# Mutating a nanobody against a Leptospira ABM domain-containing protein

Target, an ABM domain-containing protein from Leptospira: MKQVGFFLPNDSIFKNSVPMIVVVSSYKVLEEKIEEFKKASQEMAKESTESEEGVLRLDVLQGDGDPGRFLFMEIYKNETARKQHLESPQFISWRRAVPEWFSQGSTSIQYIPVHIDFK

Starting nanobody, numbered sequentially along its chain: QVQLVESGGGLVQAGGSLRLSCAASGFTVSIDQTHWYRQAPGKEREWVAAIIISSGKTHYADSVKGRFTISRDNAKNTVYLQMNSLKPEDTAVYYCNVLGEVSPYRDEDYWGQGTQVTVSS

In silico complex, binder last:
Amino acid sequence: MKQVGFFLPNDSIFKNSVPMIVVVSSYKVLEEKIEEFKKASQEMAKESTESEEGVLRLDVLQGDGDPGRFLFMEIYKNETARKQHLESPQFISWRRAVPEWFSQGSTSIQYIPVHIDFK
Amino acid sequence: QVQLVESGGGLVQAGGSLRLSCAASGFTVSIDQTHWYRQAPGKEREWVAAIIISSGKTHYADSVKGRFTISRDNAKNTVYLQMNSLKPEDTAVYYCNVLGEVSPYRDEDYWGQGTQVTVSS
Repeated sequence: MKQVGFFLPNDSIFKNSVPMIVVVSSYKVLEEKIEEFKKASQEMAKESTESEEGVLRLDVLQGDGDPGRFLFMEIYKNETARKQHLESPQFISWRRAVPEWFSQGSTSIQYIPVHIDFK
Repeated sequence: QVQLVESGGGLVQAGGSLRLSCAASGFTVSIDQTHWYRQAPGKEREWVAAIIISSGKTHYADSVKGRFTISRDNAKNTVYLQMNSLKPEDTAVYYCNVLGEVSPYRDEDYWGQGTQVTVSS
């Protein structure tokens, strides 16, 4: 017998009940640190998607006309998975290194997915 | 506006102690992590310690492990760095760096202006 699950979530707490957490993070990196940032970010992203079931996607994107501009598209199973990622060894290692390479402060913005393809 | 204020620096003899504070305001939801960095004159900034707010887990650079303790005041957006058994090589400007939410949908990465620690022999 199937149990009727969570069909009618309370929208006022929707952030905690959303099945996925989508975050877009933006970084501006010092010109002389771009290659180091790319390498460190690729390593962190690869380890995260390979070792953390709750990290569904972690794309690292570079601005085509602005090579110091980076954008991470991060998809987590839920808020618990996002918090666990922030505690991971590879994230901590990345977080130790990269902030001194930024030319501006970083931002991360949460989104509600309207449509996501995992093809 | 978001503000980070480091305090607690000063002049201290080797073997002494200081407690640094990082007080954060303007974050409307939560702070995810606080990191301490330091920069000695003519040297690159180096990472010192971190606290993950949600779990309370702490991490330390090898050079300070066993001497420094990072902690948080649950009632305030304030993180402390207790520095014991201070050495002249701990002389630096200490900066806090915060990853935290400024709204329900936005996180930002902020630096404080720094507090000077001078350890005399």

Every structure and binding effect described here is a computational prediction, with no experimental measurement behind it.

## The CDR3 and CDR1 loops

Q: What does N97P do at the base of the binder's CDR3?

A: It is predicted to diminish binding, so the starting design remains the incumbent, the design each mutant is built from and compared with. Neither can be placed reliably on the target, which leaves no contacts to explain the result. Proline lacks a backbone NH and may disturb the way the loop begins.

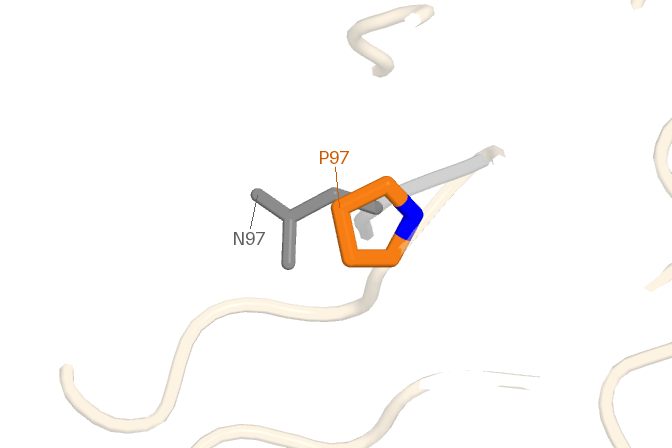
N97P with the old binder laid onto the new pose, old side chain gray and new one orange; target residues, blue in close-ups, are too distant to be drawn here. These views use one predicted model apiece and draw its polar contacts as dashes; a bond that most other predictions lack is treated as absent in the text.

Q: What if N97E is paired with D32Q in CDR1?

A: This mutant is also predicted to diminish binding and is dropped. It removes a negative charge from CDR1 and adds one to CDR3, but its position on the target is still uncertain, and neither mutation can be singled out.

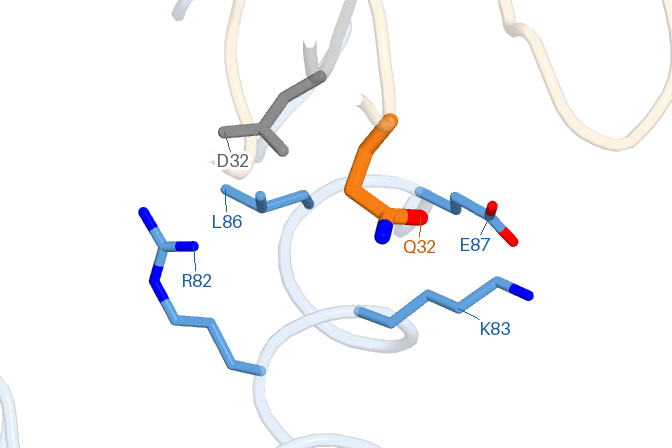
D32Q with the target's Arg82, Lys83, Leu86 and Glu87.

Q: How does E101Y, further along CDR3, fare?

A: Trading the acid for an aromatic ring is predicted to diminish binding. Once more, neither version has a dependable binding mode from which to read a cause. The incumbent keeps Glu101.

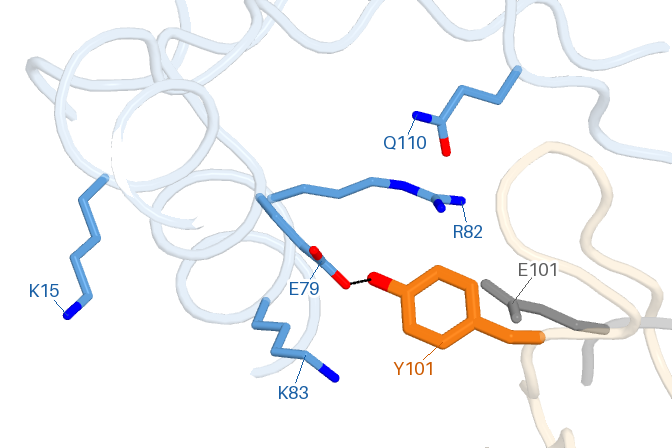
E101Y with the target's Lys15, Glu79, Arg82, Lys83 and Gln110.

Q: What happens with D107S in CDR3?

A: The mutation is predicted to boost binding, and this mutant becomes the incumbent. The nanobody now settles into a defined position, with the backbone of its Ser107 hydrogen-bonded to the backbone of the target's Ser108, in a strand. Because that bond uses no side-chain atoms, serine's advantage is probably indirect: a small, neutral residue may let the loop lie along the strand more easily.

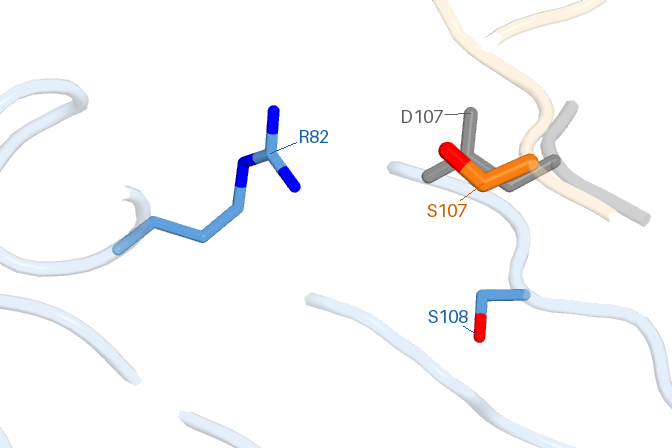
D107S with the target's Arg82 and Ser108.

Q: What about the neighboring mutation, R106I?

A: Predicted binding is about unchanged, and the incumbent stays. The binder's Arg106 rests against the target's Thr107, whereas isoleucine leans on Ile109 of the same strand. One contact seems to substitute for the other, which suggests that a positive charge is not required here.

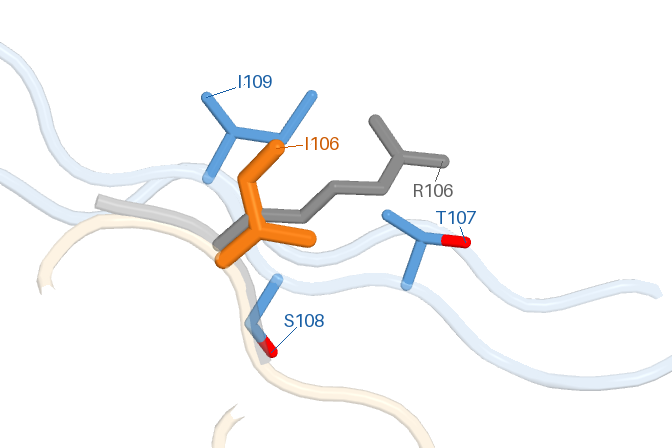
R106I with the target's Thr107, Ser108 and Ile109.

Q: How does the binder respond to S107V together with E108V?

A: The pair is predicted to diminish binding greatly and is discarded. In the incumbent, Ser107 bonds to the target's Ser108 backbone and Glu108 lies against the target's Thr107. With two valines, the nanobody no longer has a trustworthy placement. Valine often suits strands, but that preference is evidently not enough, and either mutation could be responsible.

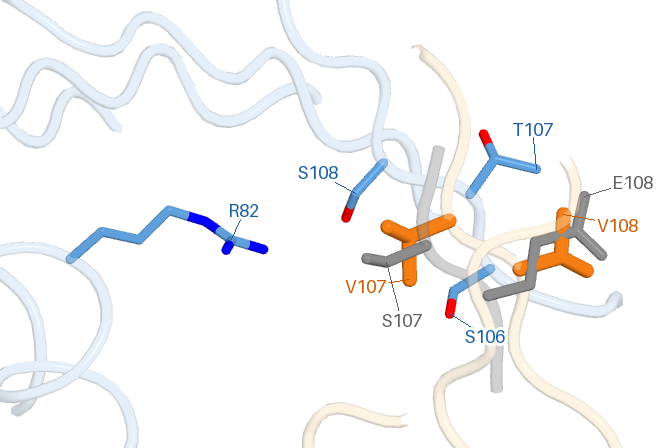
S107V and E108V with the target's Arg82, Ser106, Thr107 and Ser108.

Q: What does V98L do early in CDR3?

A: It is predicted to diminish binding, so Val98 stays. Both valine and leucine only graze the target's Arg95, and the contacts do not account for the difference. This residue may matter more for supporting the binder's own loop.

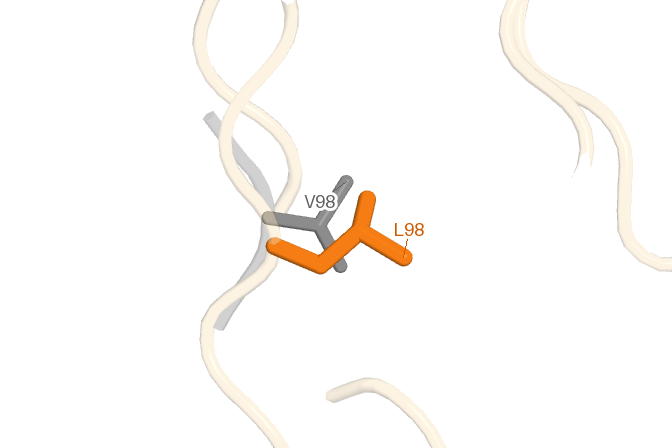
V98L, with no target residue near enough to be drawn.

## The target's helices and adjoining strand

Q: What is the effect of Q33D in CDR1?

A: It is predicted to boost binding greatly, making this mutant the incumbent. The binder's Gln33 hydrogen-bonds to the backbone of the target's Leu86, while Asp33 instead forms a salt bridge with Arg95, on a target helix. Pairing a carboxylate with that positive side chain is the likely source of the gain. The binder's Asp32 also comes to rest against Leu86, and its Glu108 loses touch with the target's Thr107.

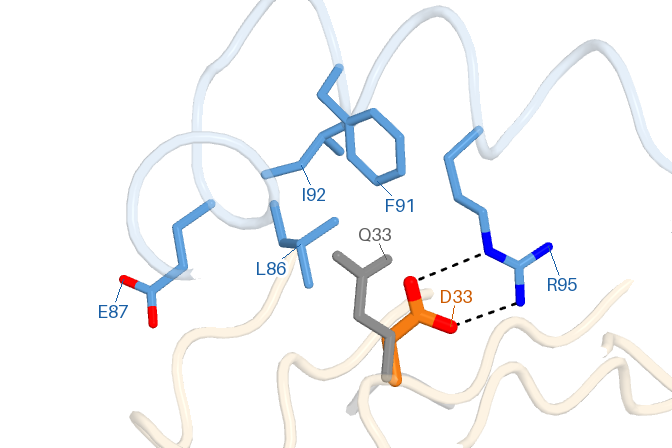
Q33D with the target's Leu86, Glu87, Phe91, Ile92 and Arg95.

Q: What happens when R106D puts an acid in CDR3?

A: The charge reversal is predicted to diminish binding sharply and is not kept. Arg106 lies against the target's Thr107, but aspartate finds no lasting partner. The binder's Tyr105 loses its backbone hydrogen bond to the target's Gln110, and the salt bridge to the target's Arg82 passes from Glu101 to Asp32. Since isoleucine is tolerated, the position probably needs nonpolar surface against the strand, which arginine's long stem offers and aspartate does not.

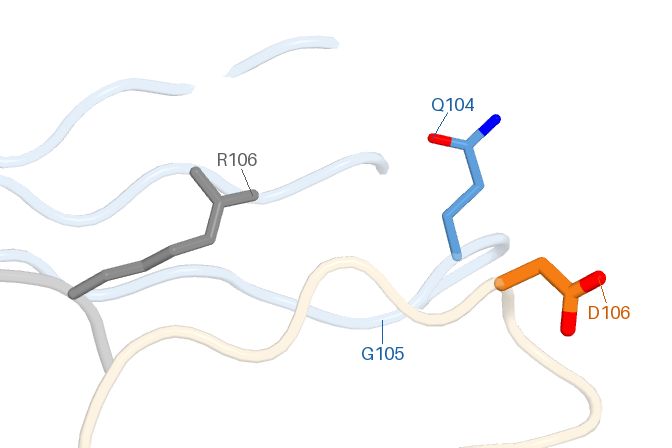
R106D with the old binder laid onto the new pose, near the target's Gln104 and Gly105.

Q: How do K57R in CDR2 and N97Y in CDR3 behave together?

A: They are predicted to diminish binding greatly, and the incumbent stands. Lys57 only brushes the target's Glu87, whereas Arg57 forms a salt bridge with it. Tyr97, like Asn97, hydrogen-bonds to the target's Arg95 and touches Pro99, and it also presses against Arg95. The binder's Asp109 gains contact with the target's Ser106, while its His35 parts from Arg96. These mostly attractive changes do not explain the loss, though the bulky ring may crowd the interface.

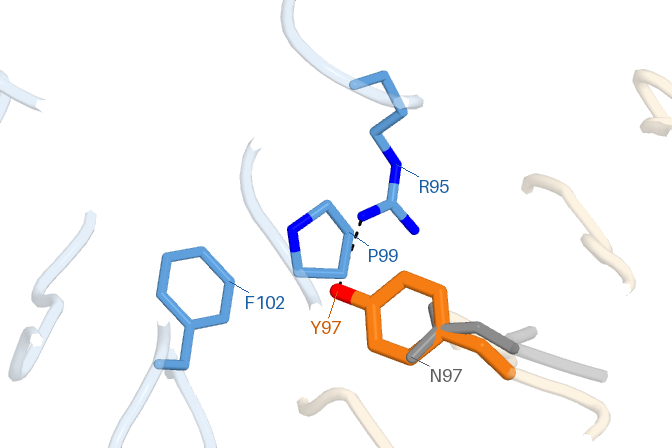
N97Y with the target's Arg95, Pro99 and Phe102.

Q: What comes of D33T in CDR1 combined with S55Y in CDR2?

A: This mutant is predicted to diminish binding severely and is set aside. The model can no longer place it with any certainty. Threonine cannot replace Asp33's salt bridge with the target's Arg95, a plausible cause given the Q33D result. However, tyrosine also adds bulk where Ser55 just reaches the target's Glu87, and the two effects cannot be separated.

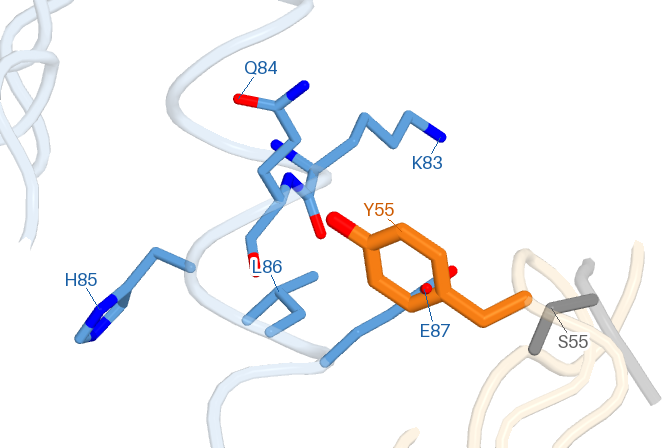
S55Y with the mutant laid onto the earlier design's pose, beside the target's Lys83, Gln84, His85, Leu86 and Glu87.

Q: With Asp33 in place, what does the reversion S107D do?

A: It is predicted to diminish binding greatly, so Ser107 is retained. Asp107 keeps the backbone bond to the target's Ser108 and adds a salt bridge to Arg82, but the binder's Glu101 loses its own bridge to that arginine. The new ion pair is therefore only an exchange, and it may come at the price of holding a charge close to the paired backbones.

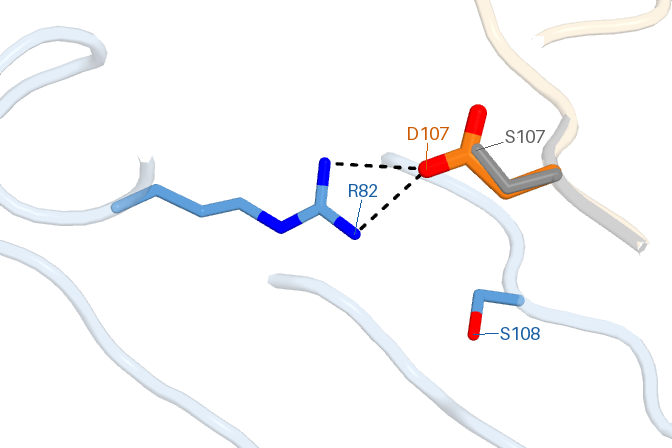
S107D with the target's Arg82 and Ser108.

Q: How does L99W in CDR3 compare?

A: Predicted binding stays roughly the same, and the incumbent keeps Leu99. Leucine lies against the target's Arg95, while tryptophan reaches Trp94 and Phe102 as well. The binder's Asn97 gains a backbone hydrogen bond with Arg95, but its Glu101 gives up the salt bridge to Arg82. There appears to be room for a large ring, with gains and losses perhaps cancelling.

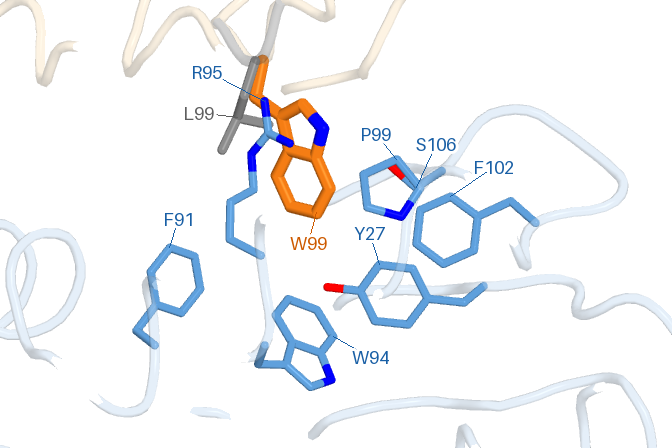
L99W with the target's Tyr27, Phe91, Trp94, Arg95, Pro99, Phe102 and Ser106.

## CDR2 and the other binding loops

Q: What do S55H in CDR2 and S107L in CDR3 do as a pair?

A: Together they are predicted to diminish binding greatly, and both are dropped. His55 hydrogen-bonds to and lies against the target's Glu87, which serine hardly reaches. Leu107 preserves the backbone bond to the target's Ser108 and adds side-chain contact with it. Nothing in these contacts explains the decline, a reminder that touching more of the target need not help.

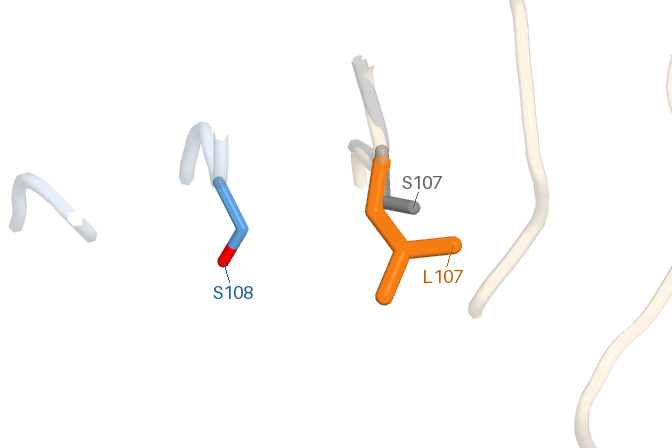
S107L with the target's Ser108.

Q: What about D32E in CDR1 with S54G in CDR2?

A: The combination is predicted to leave binding about where it is, so the incumbent stays. Glu32 keeps aspartate's contact with the target's Leu86, and its longer side chain forms a salt bridge with Arg82. Gly54 loses serine's hydrogen bond to the target's Glu87 and makes no consistent contact. The effects may offset each other, or both may be small.

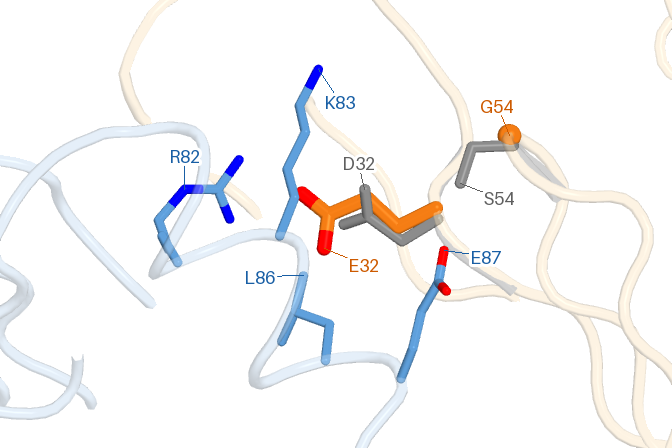
D32E and S54G with the target's Arg82, Lys83, Leu86 and Glu87.

Q: What if S107L is accompanied by H59I in CDR2?

A: This pairing is predicted to diminish binding and is not adopted. Ile59 sits against the target's Ile92, as histidine does. Leu107 again bonds to and touches the target's Ser108, while the binder's Asp32 slips away from Leu86. Both mutants containing Leu107 fare poorly, which casts suspicion on bulk at that position, although the leucine is never tested alone.

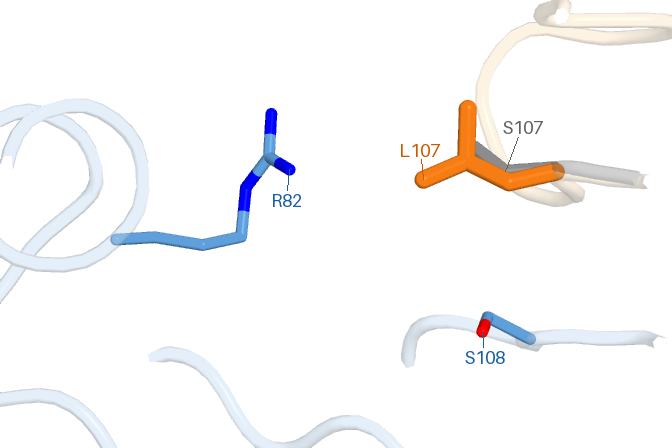
S107L with the target's Arg82 and Ser108.

Q: How does K57I in CDR2 fare alongside S107D?

A: The mutant is predicted to diminish binding steeply, leaving the incumbent in place. Ile57, like lysine, makes only marginal contact with the target's Glu87. Asp107 keeps its backbone bond to the target's Ser108 and forms salt bridges with Lys2 and Arg82. Meanwhile, the binder's Glu101 loses Arg82 and its Asp32 loses Leu86. S107D alone causes a large predicted loss, so it could account for this one without K57I.

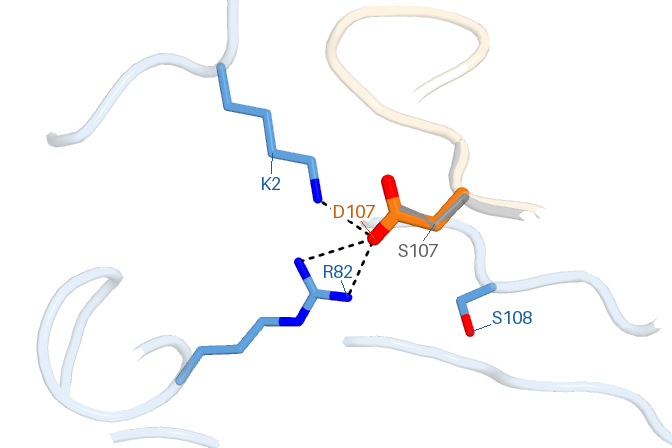
S107D with the target's Lys2, Arg82 and Ser108.

## The two sides of CDR3

Q: What does V98P do to the binder?

A: Proline here is predicted to diminish binding greatly, and Val98 is kept. Either residue merely skims the target's Arg95, yet the whole nanobody shifts. Its His35 leaves the target's Arg96, its Glu101 leaves Arg82, and its Tyr105 loses the backbone bond to Gln110. New links form from the binder's Asp32 to Arg82, Ser54 to Lys83 and Asn97 to Arg95, but apparently do not compensate. Taken with V98L, this suggests that valine helps set the loop's shape.

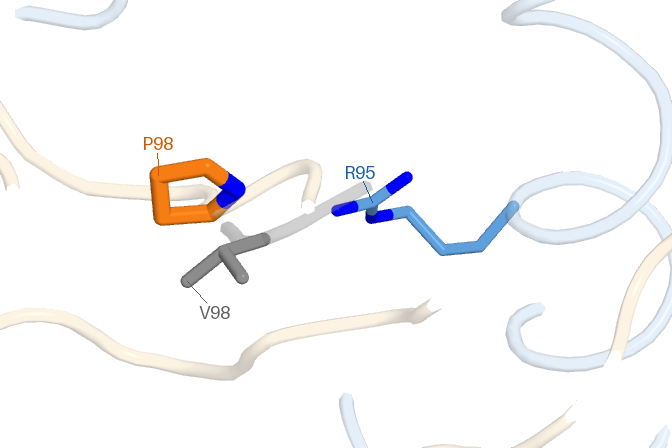
V98P with the target's Arg95.

Q: What happens when Y105G and D109M are introduced together in CDR3?

A: The pair is predicted to boost binding, and the mutant becomes the incumbent. Gly105 keeps tyrosine's backbone hydrogen bond to the target's Gln110, so that bond needs no ring. Asp109 hydrogen-bonds to the target's Ser106, whereas Met109 settles against Arg95, Pro99 and Phe102, a largely nonpolar patch that suits a flexible hydrophobic side chain.

The binder's Asn97 also gains a backbone hydrogen bond with Arg95, and its Arg106 reaches the target's Ile109. Glu101 loses its bridge to the target's Arg82, so that bridge appears dispensable. Methionine's fit is an appealing explanation, but the credit belongs to the two mutations jointly.

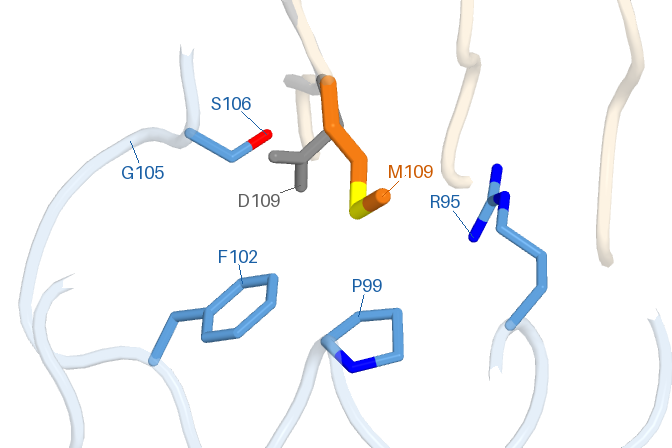
D109M with the target's Arg95, Pro99, Phe102, Gly105 and Ser106.

## The whole interface

The best design overall carries Q33D, Y105G, D107S and D109M. It is predicted to bind far better than the starting nanobody, and its interface is modelled with confidence.

Final sequence: QVQLVESGGGLVQAGGSLRLSCAASGFTVSIDDTHWYRQAPGKEREWVAAIIISSGKTHYADSVKGRFTISRDNAKNTVYLQMNSLKPEDTAVYYCNVLGEVSPGRSEMYWGQGTQVTVSS

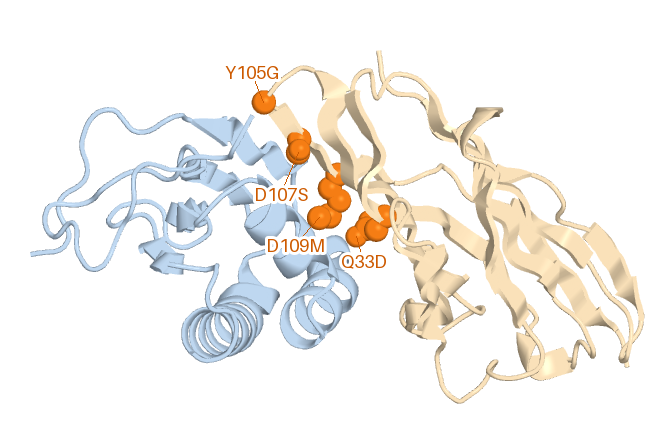
The whole final complex, with the target pale blue, the binder pale orange and the side chains that differ from the start as orange spheres.

On the target's helices, the predictions favor a binder built around Arg95. They favor an acid at binder position 33 to pair with it, asparagine at 97 to hydrogen-bond with it, and a hydrophobic residue at 99, leucine or tryptophan, to lie against it. Methionine at 109, modelled together with Gly105, covers the adjoining Pro99 and Phe102 of the target.

Other binder residues surround this center, although their individual contributions are not isolated. His35, Tyr37 and Trp47 meet the target's Arg96, Arg45 and Trp111 meet Glu100, and His59 touches Ile92. In the final model, the binder's Asp32 pairs with Lys83 and rests on Leu86, while its Lys57 pairs with Glu87 and its Ile52 lies against that same glutamate.

Along the target's strand, the predictions favor backbone pairing, from binder positions 105 and 107 to Gln110 and Ser108. Small, neutral serine does best among the residues tried at 107. Position 106 accepts arginine or isoleucine, both of which offer nonpolar surface to the strand.

The predictions argue against aspartate at binder positions 106 and 107, proline at 97, and leucine or proline in place of Val98. Bulky residues at 55, 97 and 107 are also suspect, though they appear only in double mutants. An extra salt bridge is not in itself a gain in predicted binding: the one clearly favored joins the binder's Asp33 to the target's Arg95.